Client: What is the target?

Consultant: It is a HicA family toxin from a type II toxin-antitoxin system of a Phycisphaerales bacterium, possibly just one domain of the protein.

Client: Here is the target sequence: MPLPKGLRPRQVVRALQRAGWTVARQAGGHLILSKPGRRPIPVPQHKTIKTGLLRRIIVEAGLTVDEFNDLR

And the starting antibody Fv: VH: QVQLVESGGGSVQPGRSLRLSCEASGFTFSKYAMHWVRQPPGKGLEWVSSINSDGSNIAYADSVKGRFTISRDNARNSLYLQMNSLRLEDTAFYYCAKSYNPSSSLFGYPDYWGQGTLVTVSS VL: QSVLTQPPSASGTPGQRVTISCSGSSSNVDIDNVYWYQQLPGTAPKLLIYRTSNRASGVPDRFSGSRSGTSASLAISGLRSEDEADYYCAALSDSLDSPYVFGTGTKVTVL

Structure prediction before any mutation:
């Protein structure tokens, strides 16, 4: 499935929360999401998420694109 | 090819218990979240409970919390719903459904539904 | 709690086009991905449309799904008597405590 375009930060953060991530803190215009046993994921909070960054977020979250699309 | 077969429905008085089973085949059961959805006769669909692929995450509708328990046995390809303290408003067809994509997440849309089993709660 | 609102009924004569809307009841509902289910009389629900616009296997192309803003639509073109059924949308709940919510349902009648 193709990556979605033009996602707002709220959509990305909500999908990660549904995948078991929590917002741990805010730093430098980013929300920092955490999950036990995984490295934190920074998500920009004030701009549309570009597809390159989105792909990286999905991989770091341990999701497939299909899993992410079901959660967003 | 996917099959979901519910059983265990019946007629009971308020305050009694029933246990529903759903036997799955035609897919790798242990990779999918599973759902119970109910439908009172002549009315709409209502989500009841969901369980993720390994059973580590579970959710219930507010109307059944504390009374119903969802569980799964991945070795037997089986999903269960233990329904205690049944009430008149629990009368419904109960459907077992599998999520659309394999995922360890609780959040997935049902894509295949069983034929349902009728639970009637009446005095 | 989030609610997906559908018209309670829709009708048409054979060959007509019928559309069914599905919309959130609050500003906290975002229908990015919507599923549509058909329930023929006396049967279990069957998946028609997944992820807003994709037809499930075996579903005729006269069934189509779309989204505009916070509303999703199912369209049935070339209406046939066998399309007489109840139709439900579903979307992810805006609550993290529950996975999804069903729409209120639409009875389609073929006149």
């Amino acid at each position: 499935m193709p990556l979605p375009k033009g996602l707002r930060p709220r959509q990305v953060v909500r999908a990660l929360q549904r995948a078991g991530w929590t917002v741990a803190r805010q730093a430098g215009g980013h929300l920092i999401l955490s999950k036990p046993g995984r490295r934190p994921i920074p998500v920009p909070q004030h701009k549309t998420i570009k597809t390159g960054l989105l792909r990286r977020i999905i991989v770091e979250a341990g999701l497939t694109v299909d899993e992410f699309n079901d959660l967003r | 090819q996917v099959q979901l077969v519910e059983s265990g429905g019946g007629s009971v008085q308020p305050g009694r218990s029933l246990r529903l089973s759903c036997e799955a085949s035609g897919f790798t059961f242990s990779k999918y979240a599973m759902h119970w959805v109910r439908q009172p006769p002549g009315k709409g669909l209502e989500w009841v409970s969901s369980i993720n692929s390994d059973g580590s995450n579970i959710a219930y509708a507010d109307s059944v919390k504390g009374r119903f328990t969802i569980s799964r046995d991945n070795a037997r390809n089986s999903l269960y719903l233990q329904m205690n303290s049944l009430r008149l408003e629990d009368t419904a067809f109960y459907y077992c459904a599998k999520s659309y994509n394999p995922s360890s997440s609780l959040f997935g849309y049902p894509d295949y539904w069983g034929q349902g089993t009728l639970v009637t709660v009446s005095s | 709690q989030s609610v997906l609102t559908q018209p309670p009924s829709a009708s048409g004569t054979p060959g007509q086009r019928v559309t069914i809307s599905c919309s959130g009841s609050s500003s906290n509902v975002d229908i990015d991905n919507v599923y549509w289910y058909q329930q023929l009389p006396g049967t279990a629900p069957k998946l028609l449309i997944y992820r807003t616009s994709n037809r499930a296997s075996g579903v005729p192309d006269r069934f189509s799904g779309s989204r505009s803003g916070t509303s999703a639509s199912l369209a049935i073109s070339g209406l046939r008597s066998e399309d007489e059924a109840d139709y439900y949308c579903a979307a992810l709940s805006d609550s993290l405590d529950s996975p999804y919510v069903f729409g209120t349902g639409t009875k389609v009648t073929v006149l």

Where does the antibody sit?

Consultant: It is modelled across two helical stretches, a basic one carrying Q11, R14, Q17 and R18, and an acidic one running from D66 to L71. Antibody residues take H: for heavy or L: for light and are numbered sequentially along each chain; target residues have no prefix. Every structure and every effect on binding here is computed, not measured.

Client: H:Y109, in CDR-H3, only grazes D70. Does H:Y109->R favour or disfavour binding?

Consultant: It is predicted to favour binding and becomes the running best. The arginine hydrogen-bonds to the backbone of D70, which probably outweighs lying near the like-charged R18. Elsewhere, L:D30 settles against R14 and L:Y35 bonds to D70, while L:L92 leaves L71.

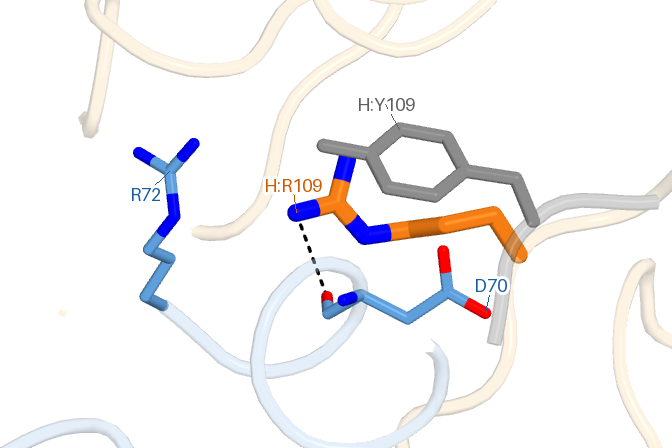
H:Y109->R beside D70 and R72, with the old side chain in gray, the new one in orange and target residues in blue. The close-ups each come from a single predicted structure, whose polar contacts are dashed; the discussion ignores those that don't recur across predictions.

Client: In the same loop, H:N101 hydrogen-bonds to D70. Is H:N101->E a stronger binder than the running best?

Consultant: No, it is predicted to be weaker. The bond to D70 goes, and H:S103 loses E67. The glutamate lies against D66, where the two negative charges likely repel.

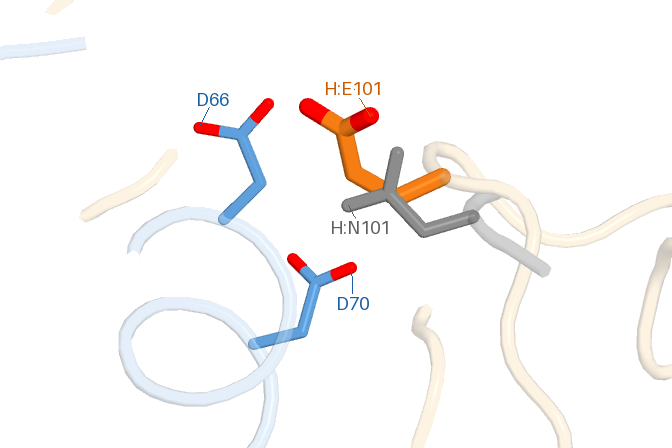
H:N101->E with D66 and D70.

Client: H:I58 in CDR-H2 has no lasting contact, while H:N101 and H:R109 both bond to D70. After H:I58->T/H:N101->Y/H:R109->Y, how well does the antibody bind?

Consultant: Far less well, by prediction, and no reliable placement emerges. Undoing the helpful arginine plausibly contributes, but the three swaps cannot be separated.

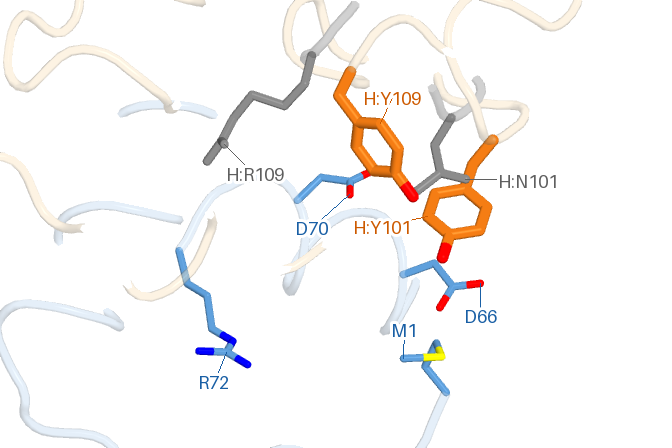
H:N101->Y/H:R109->Y with M1, D66, D70 and R72.

Client: Would H:N101->H, again replacing the asparagine bonded to D70, hurt how the antibody sticks?

Consultant: No, it is predicted to have no real effect, so the running best stays. Histidine keeps a hydrogen bond to D70 and rests against D66 and E67. H:R109 trades its backbone bond for a salt bridge with D70, and L:N33 loses its bond to N69. Gains and losses seem to cancel.

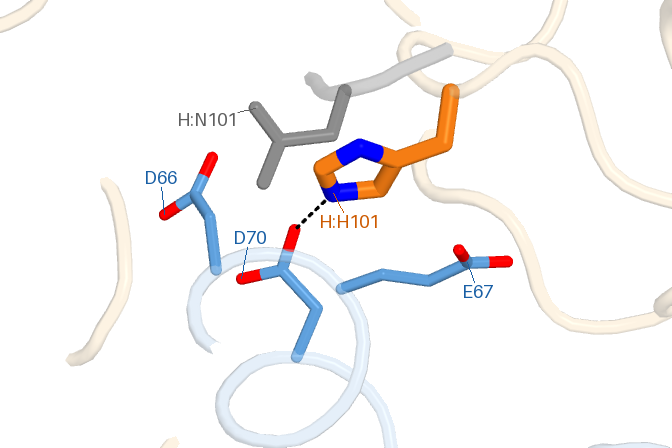
H:N101->H with D66, E67 and D70.

Client: H:P102 brushes E67, L:D30 in CDR-L1 forms salt bridges with R14 and R18, and L:L92 in CDR-L3 leans on R18. How does H:P102->I/L:D30->E/L:L92->V stack up against the running best?

Consultant: Roughly level in the predictions, and it is not kept. The isoleucine finds no partner, the glutamate gives up the salt bridges to lie against Q11, and the valine touches R18 and R72. A new bond from H:R109 to the R72 backbone may help offset the losses.

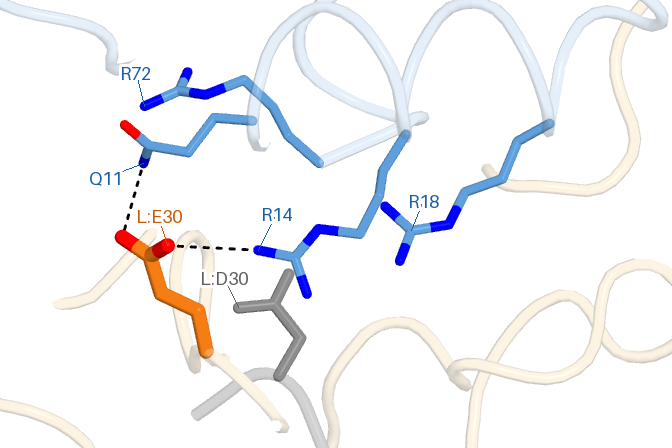
L:D30->E with Q11, R14, R18 and R72.

Client: L:D32 hardly reaches Q11, and L:R51 in CDR-L2 rests on N69 and pairs with D70. Does L:D32->V/L:R51->K favour or disfavour binding?

Consultant: It is predicted to disfavour binding. Lysine keeps both of those contacts and valine meets R72, though H:S103 loses E67. The contacts offer no clear explanation; removing an acid near the basic helix is one possibility.

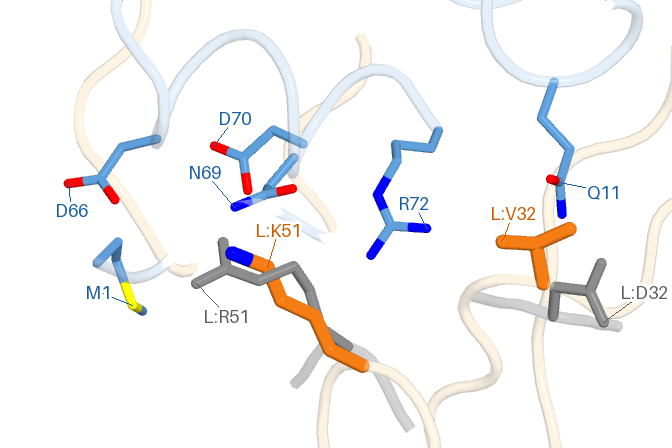
L:D32->V/L:R51->K with Q11, N69, D70 and R72.

Client: H:R109 bonds to the D70 backbone but sits near R18. Is H:R109->H a stronger binder?

Consultant: No, the computed binding is weaker. Histidine makes no steady contact, much as the original tyrosine made hardly any. The position seems to need arginine's long, flexible hydrogen-bond donor to reach the target's backbone.

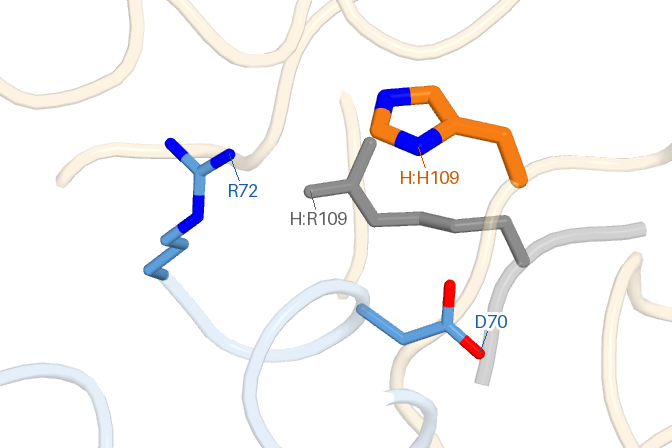
H:R109->H with D70 and R72.

Client: H:Y100 just skims D70, and L:N33 in CDR-L1 bonds to the backbone of N69 and R72. After H:Y100->H/L:N33->W, how well does it bind?

Consultant: Probably better than before, the predictions say, and this mutant becomes the running best. The histidine has no steady contact, while the tryptophan lies against N69 and R72 and bonds to both backbones. The pose also shifts: the backbones of L:S26 and L:S27 now bond to R10 and R14, H:R109 reaches the R72 backbone, and L:D30 leaves R14. The new seating of CDR-L1 may explain the gain, but neither swap can be credited alone.

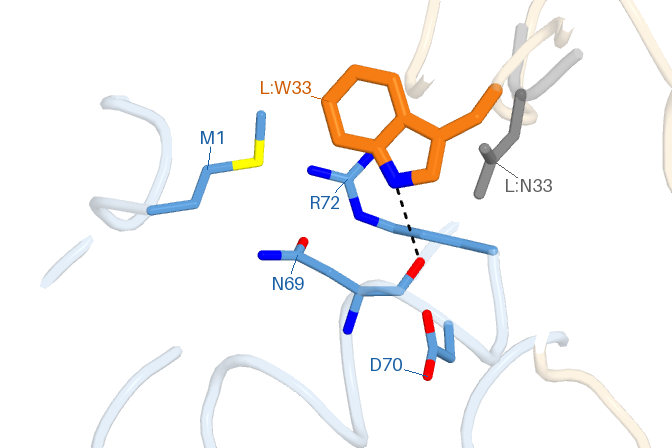
L:N33->W with M1, N69, D70 and R72.

Client: L:S27 bonds to R14 through its backbone. Would L:S27->I hurt?

Consultant: Yes, it is predicted to hurt. That bond disappears, L:S26 and L:I31 lose R10, and L:D30 loses its backbone bond to R8. A bulky, branched side chain probably changes the loop's shape, so even a backbone contact can depend on the side chain.

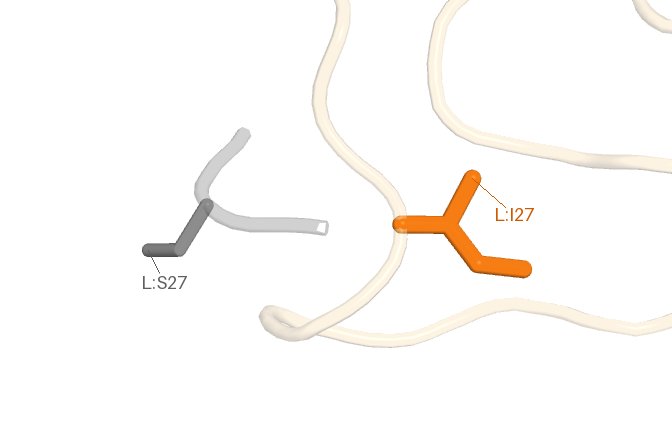
L:S27->I, with the old binder laid onto the new pose and no target residue close enough to draw.

Client: H:F107 in CDR-H3 sits against R18 and L71, and L:D30 holds R8 by a salt bridge and a backbone bond. How does H:F107->E/L:D30->W compare with the running best?

Consultant: It is predicted to fall far behind, with no trustworthy pose. A charge replaces a ring beside hydrophobic L71, and a ring replaces the acid paired with R8. Either mismatch could be responsible.

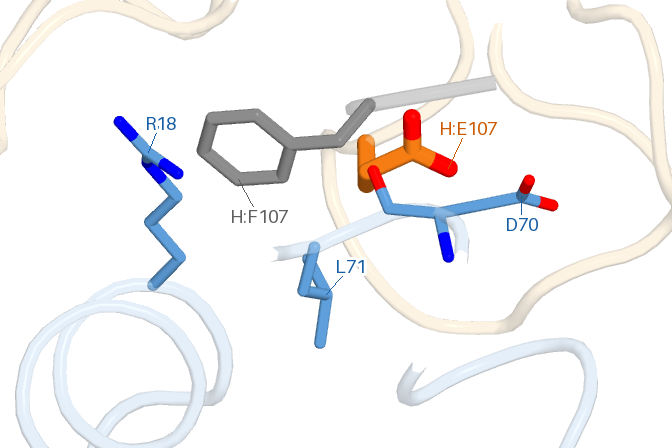
H:F107->E with R18, D70 and L71.

Client: H:N101 now only grazes D70. L:I31 nestles against R10, Q11 and R14, and L:D32 pairs with R14 and R18 and touches R72. Does H:N101->R/L:I31->Y/L:D32->Y favour or disfavour binding?

Consultant: It strongly disfavours predicted binding. The new arginine does form salt bridges with D66 and D70, but H:R109 loses its bonds to the target's backbone. L:Y31 lies on R8 and R10, L:Y32 touches R14 and R18 without aspartate's charge, and L:S27 lets go of R14. The disturbed CDR-L1 and H:R109 contacts likely cost more than the new charge pairs return.

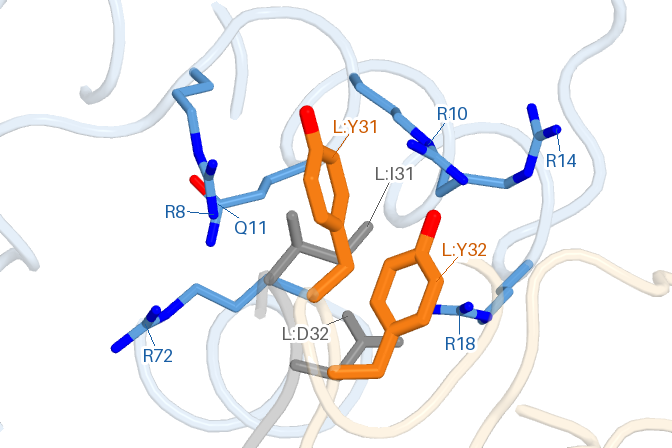
L:I31->Y/L:D32->Y with R8, R10, Q11, R14, R18 and R72.

Client: H:K31 in CDR-H1 makes no steady contact. Is H:K31->S a stronger binder?

Consultant: No, it is predicted to be equivalent and is not kept. Serine does not engage the target either, so the position appears to lie outside the interface.

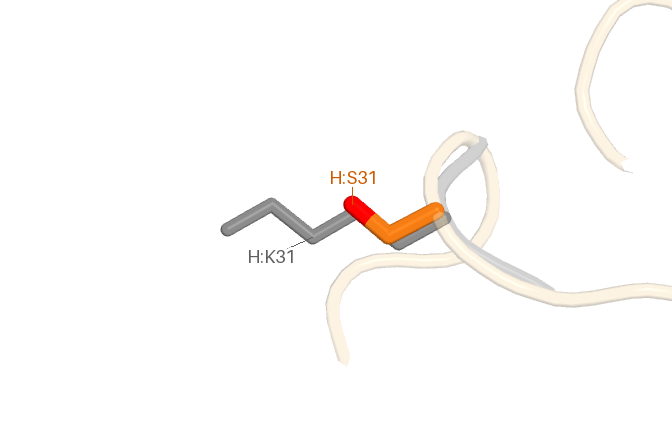
H:K31->S, with no target residue close enough to draw.

Client: L:S93 in CDR-L3 bonds to R18 through its backbone. After H:K31->S/L:S93->G, with that same idle lysine replaced, how well does it bind?

Consultant: About as well as before, by prediction, so the running best stands. Glycine keeps the backbone bond. Since H:K31->S alone changes little, the side chain of L:S93 looks dispensable too.

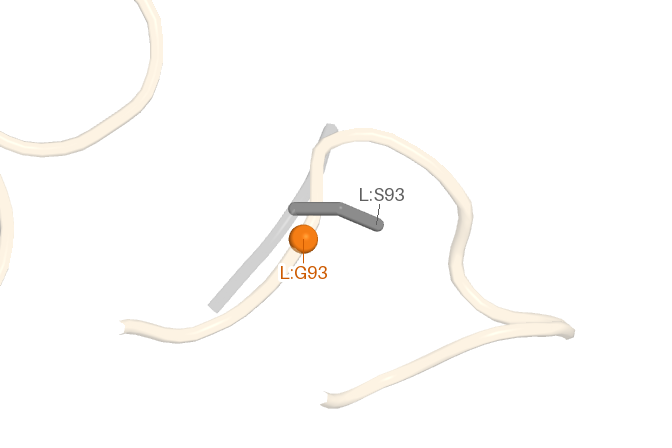
L:S93->G, with no target residue near enough to show.

Client: H:S56 in CDR-H2 has no regular partner, and H:F107 covers R18 and L71. Would H:S56->N/H:F107->R hurt?

Consultant: Yes, it is predicted to hurt badly, leaving no dependable pose. Arginine would put a positive charge beside R18 and remove the ring from L71. Both mutants lacking H:F107 fare very poorly, which suggests it matters, although each carries a second swap.

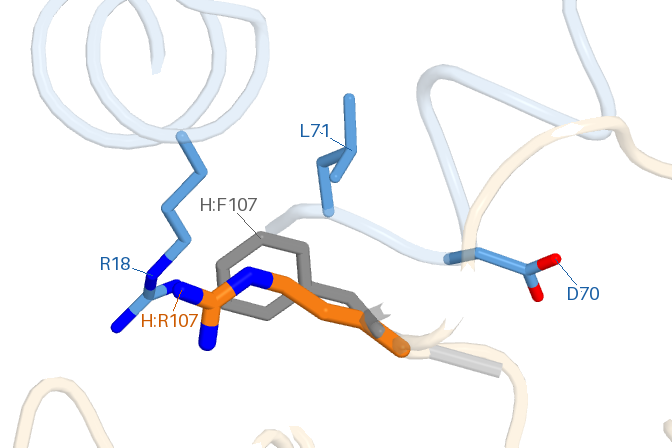
H:F107->R with R18, D70 and L71.

Client: L:R51 touches M1 and N69 and pairs with D70, while L:N54 brushes M1. How does L:R51->F/L:N54->F stack up?

Consultant: Behind the running best in predicted binding. L:F51 still touches M1 and N69 but cannot form the salt bridge, and L:F54 finds no partner. CDR-L1 also loses its backbone bonds to R8, R10 and R14. The missing charge pair is a plausible cause, though it is not isolated.

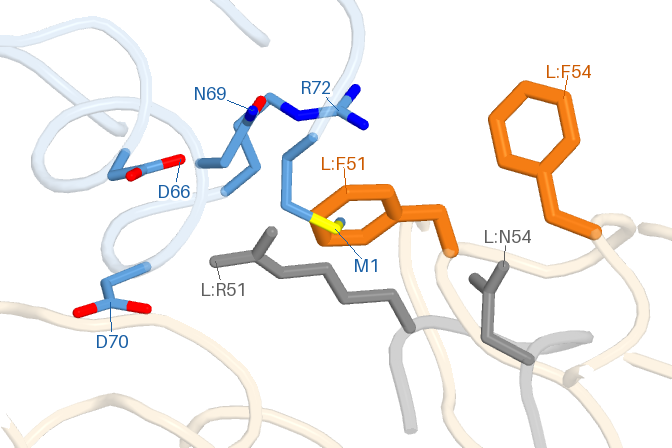
L:R51->F/L:N54->F with M1, D66, N69, D70 and R72.

Client: H:N101 skims D70, L:W33 lies against and bonds to N69 and R72, and L:S93 has its backbone bond to R18. Does H:N101->H/L:W33->N/L:S93->G favour or disfavour binding?

Consultant: It is predicted to favour binding and becomes the running best. The histidine rests on D66, and the restored asparagine keeps the packing and backbone bond with R72. The glycine only brushes R14 and R18, but neighbouring L:D94 gains a backbone bond to R14, while L:D32 loses its salt bridge there. A looser CDR-L3 may help, though no single swap earns the credit. The shifted pose evidently can persist without tryptophan.

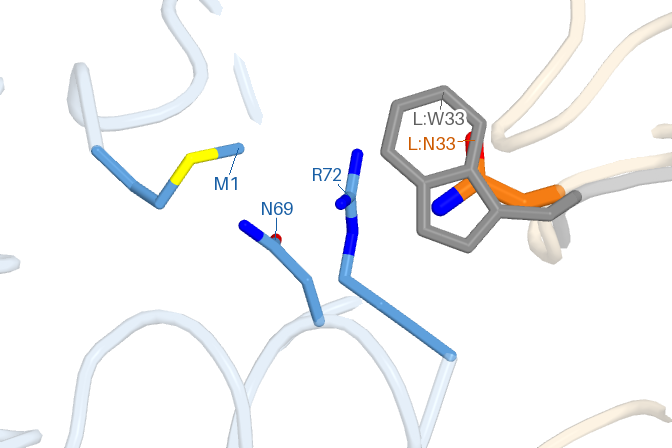
L:W33->N with M1, N69 and R72.

Client: Neither H:S99 in CDR-H3 nor L:V29 in CDR-L1 has a steady contact. Is H:S99->N/L:V29->T a stronger binder?

Consultant: No, it is predicted to be weaker. H:N99 bonds to D70 and L:D32 gains bonds to Q11 and R72, but L:S26 and L:I31 lose R10, and L:D30 loses its backbone bond to R8. L:T29 stays clear of the target, so the valine may support the loop from within.

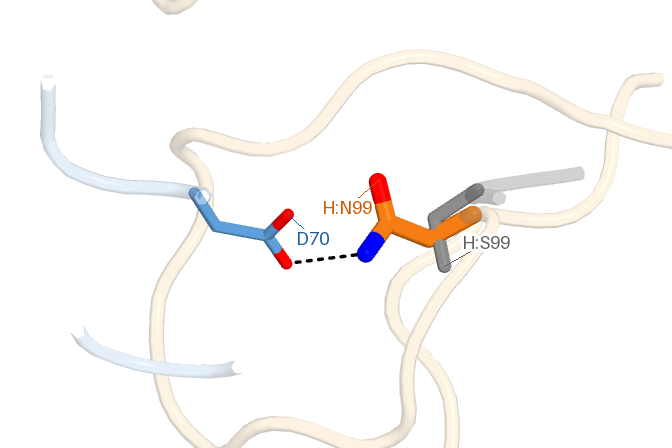
H:S99->N with D70.

Client: Which design is best overall?

Consultant: The one carrying H:Y100->H/H:N101->H/H:Y109->R/L:S93->G relative to the start. It is predicted to bind far better than the starting antibody, with moderate confidence in the modelled interface.

Its sequence is: VH: QVQLVESGGGSVQPGRSLRLSCEASGFTFSKYAMHWVRQPPGKGLEWVSSINSDGSNIAYADSVKGRFTISRDNARNSLYLQMNSLRLEDTAFYYCAKSHHPSSSLFGRPDYWGQGTLVTVSS VL: QSVLTQPPSASGTPGQRVTISCSGSSSNVDIDNVYWYQQLPGTAPKLLIYRTSNRASGVPDRFSGSRSGTSASLAISGLRSEDEADYYCAALGDSLDSPYVFGTGTKVTVL

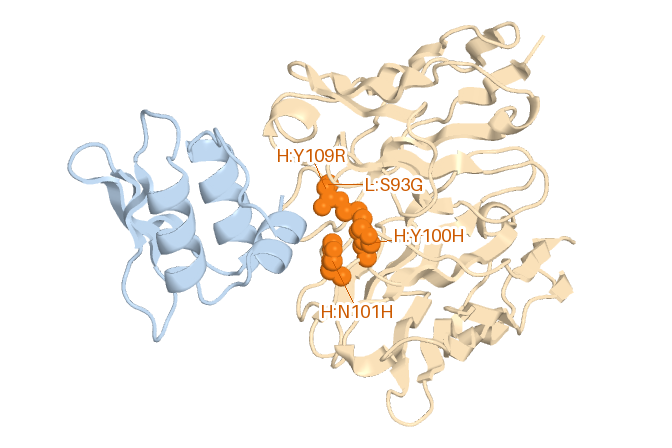
The whole final complex, with the target in pale blue, the binder in pale orange and side chains that differ from the start as orange spheres.

Client: What does this target want from a binder?

Consultant: The predictions favour matching each stretch with the opposite charge. On the acidic side, that means L:R51 pairing with D66 and D70, and a long donor, H:R109, reaching the backbone of D70 and R72. Position H:101 suits a neutral polar residue such as histidine or asparagine. On the basic side, the acids L:D30 and L:D32 pair with R8 and R18. Between the two, the hydrophobic H:F107 and L:L92 cover L71 and R18.

They also favour preserving the shape of CDR-L1, with small serines at L:26 and L:27 bonding through their backbones to R10 and R14, L:I31 fitted against the helix, and L:N33 against R72. Avoid an acid at H:101 and a shorter or bulkier ring in place of H:R109, and keep L:27 small. On less direct evidence, avoid charges at H:107, aromatics at L:30 to L:32 or L:51, and new contacts that come at the expense of CDR-L1's hold on the basic side.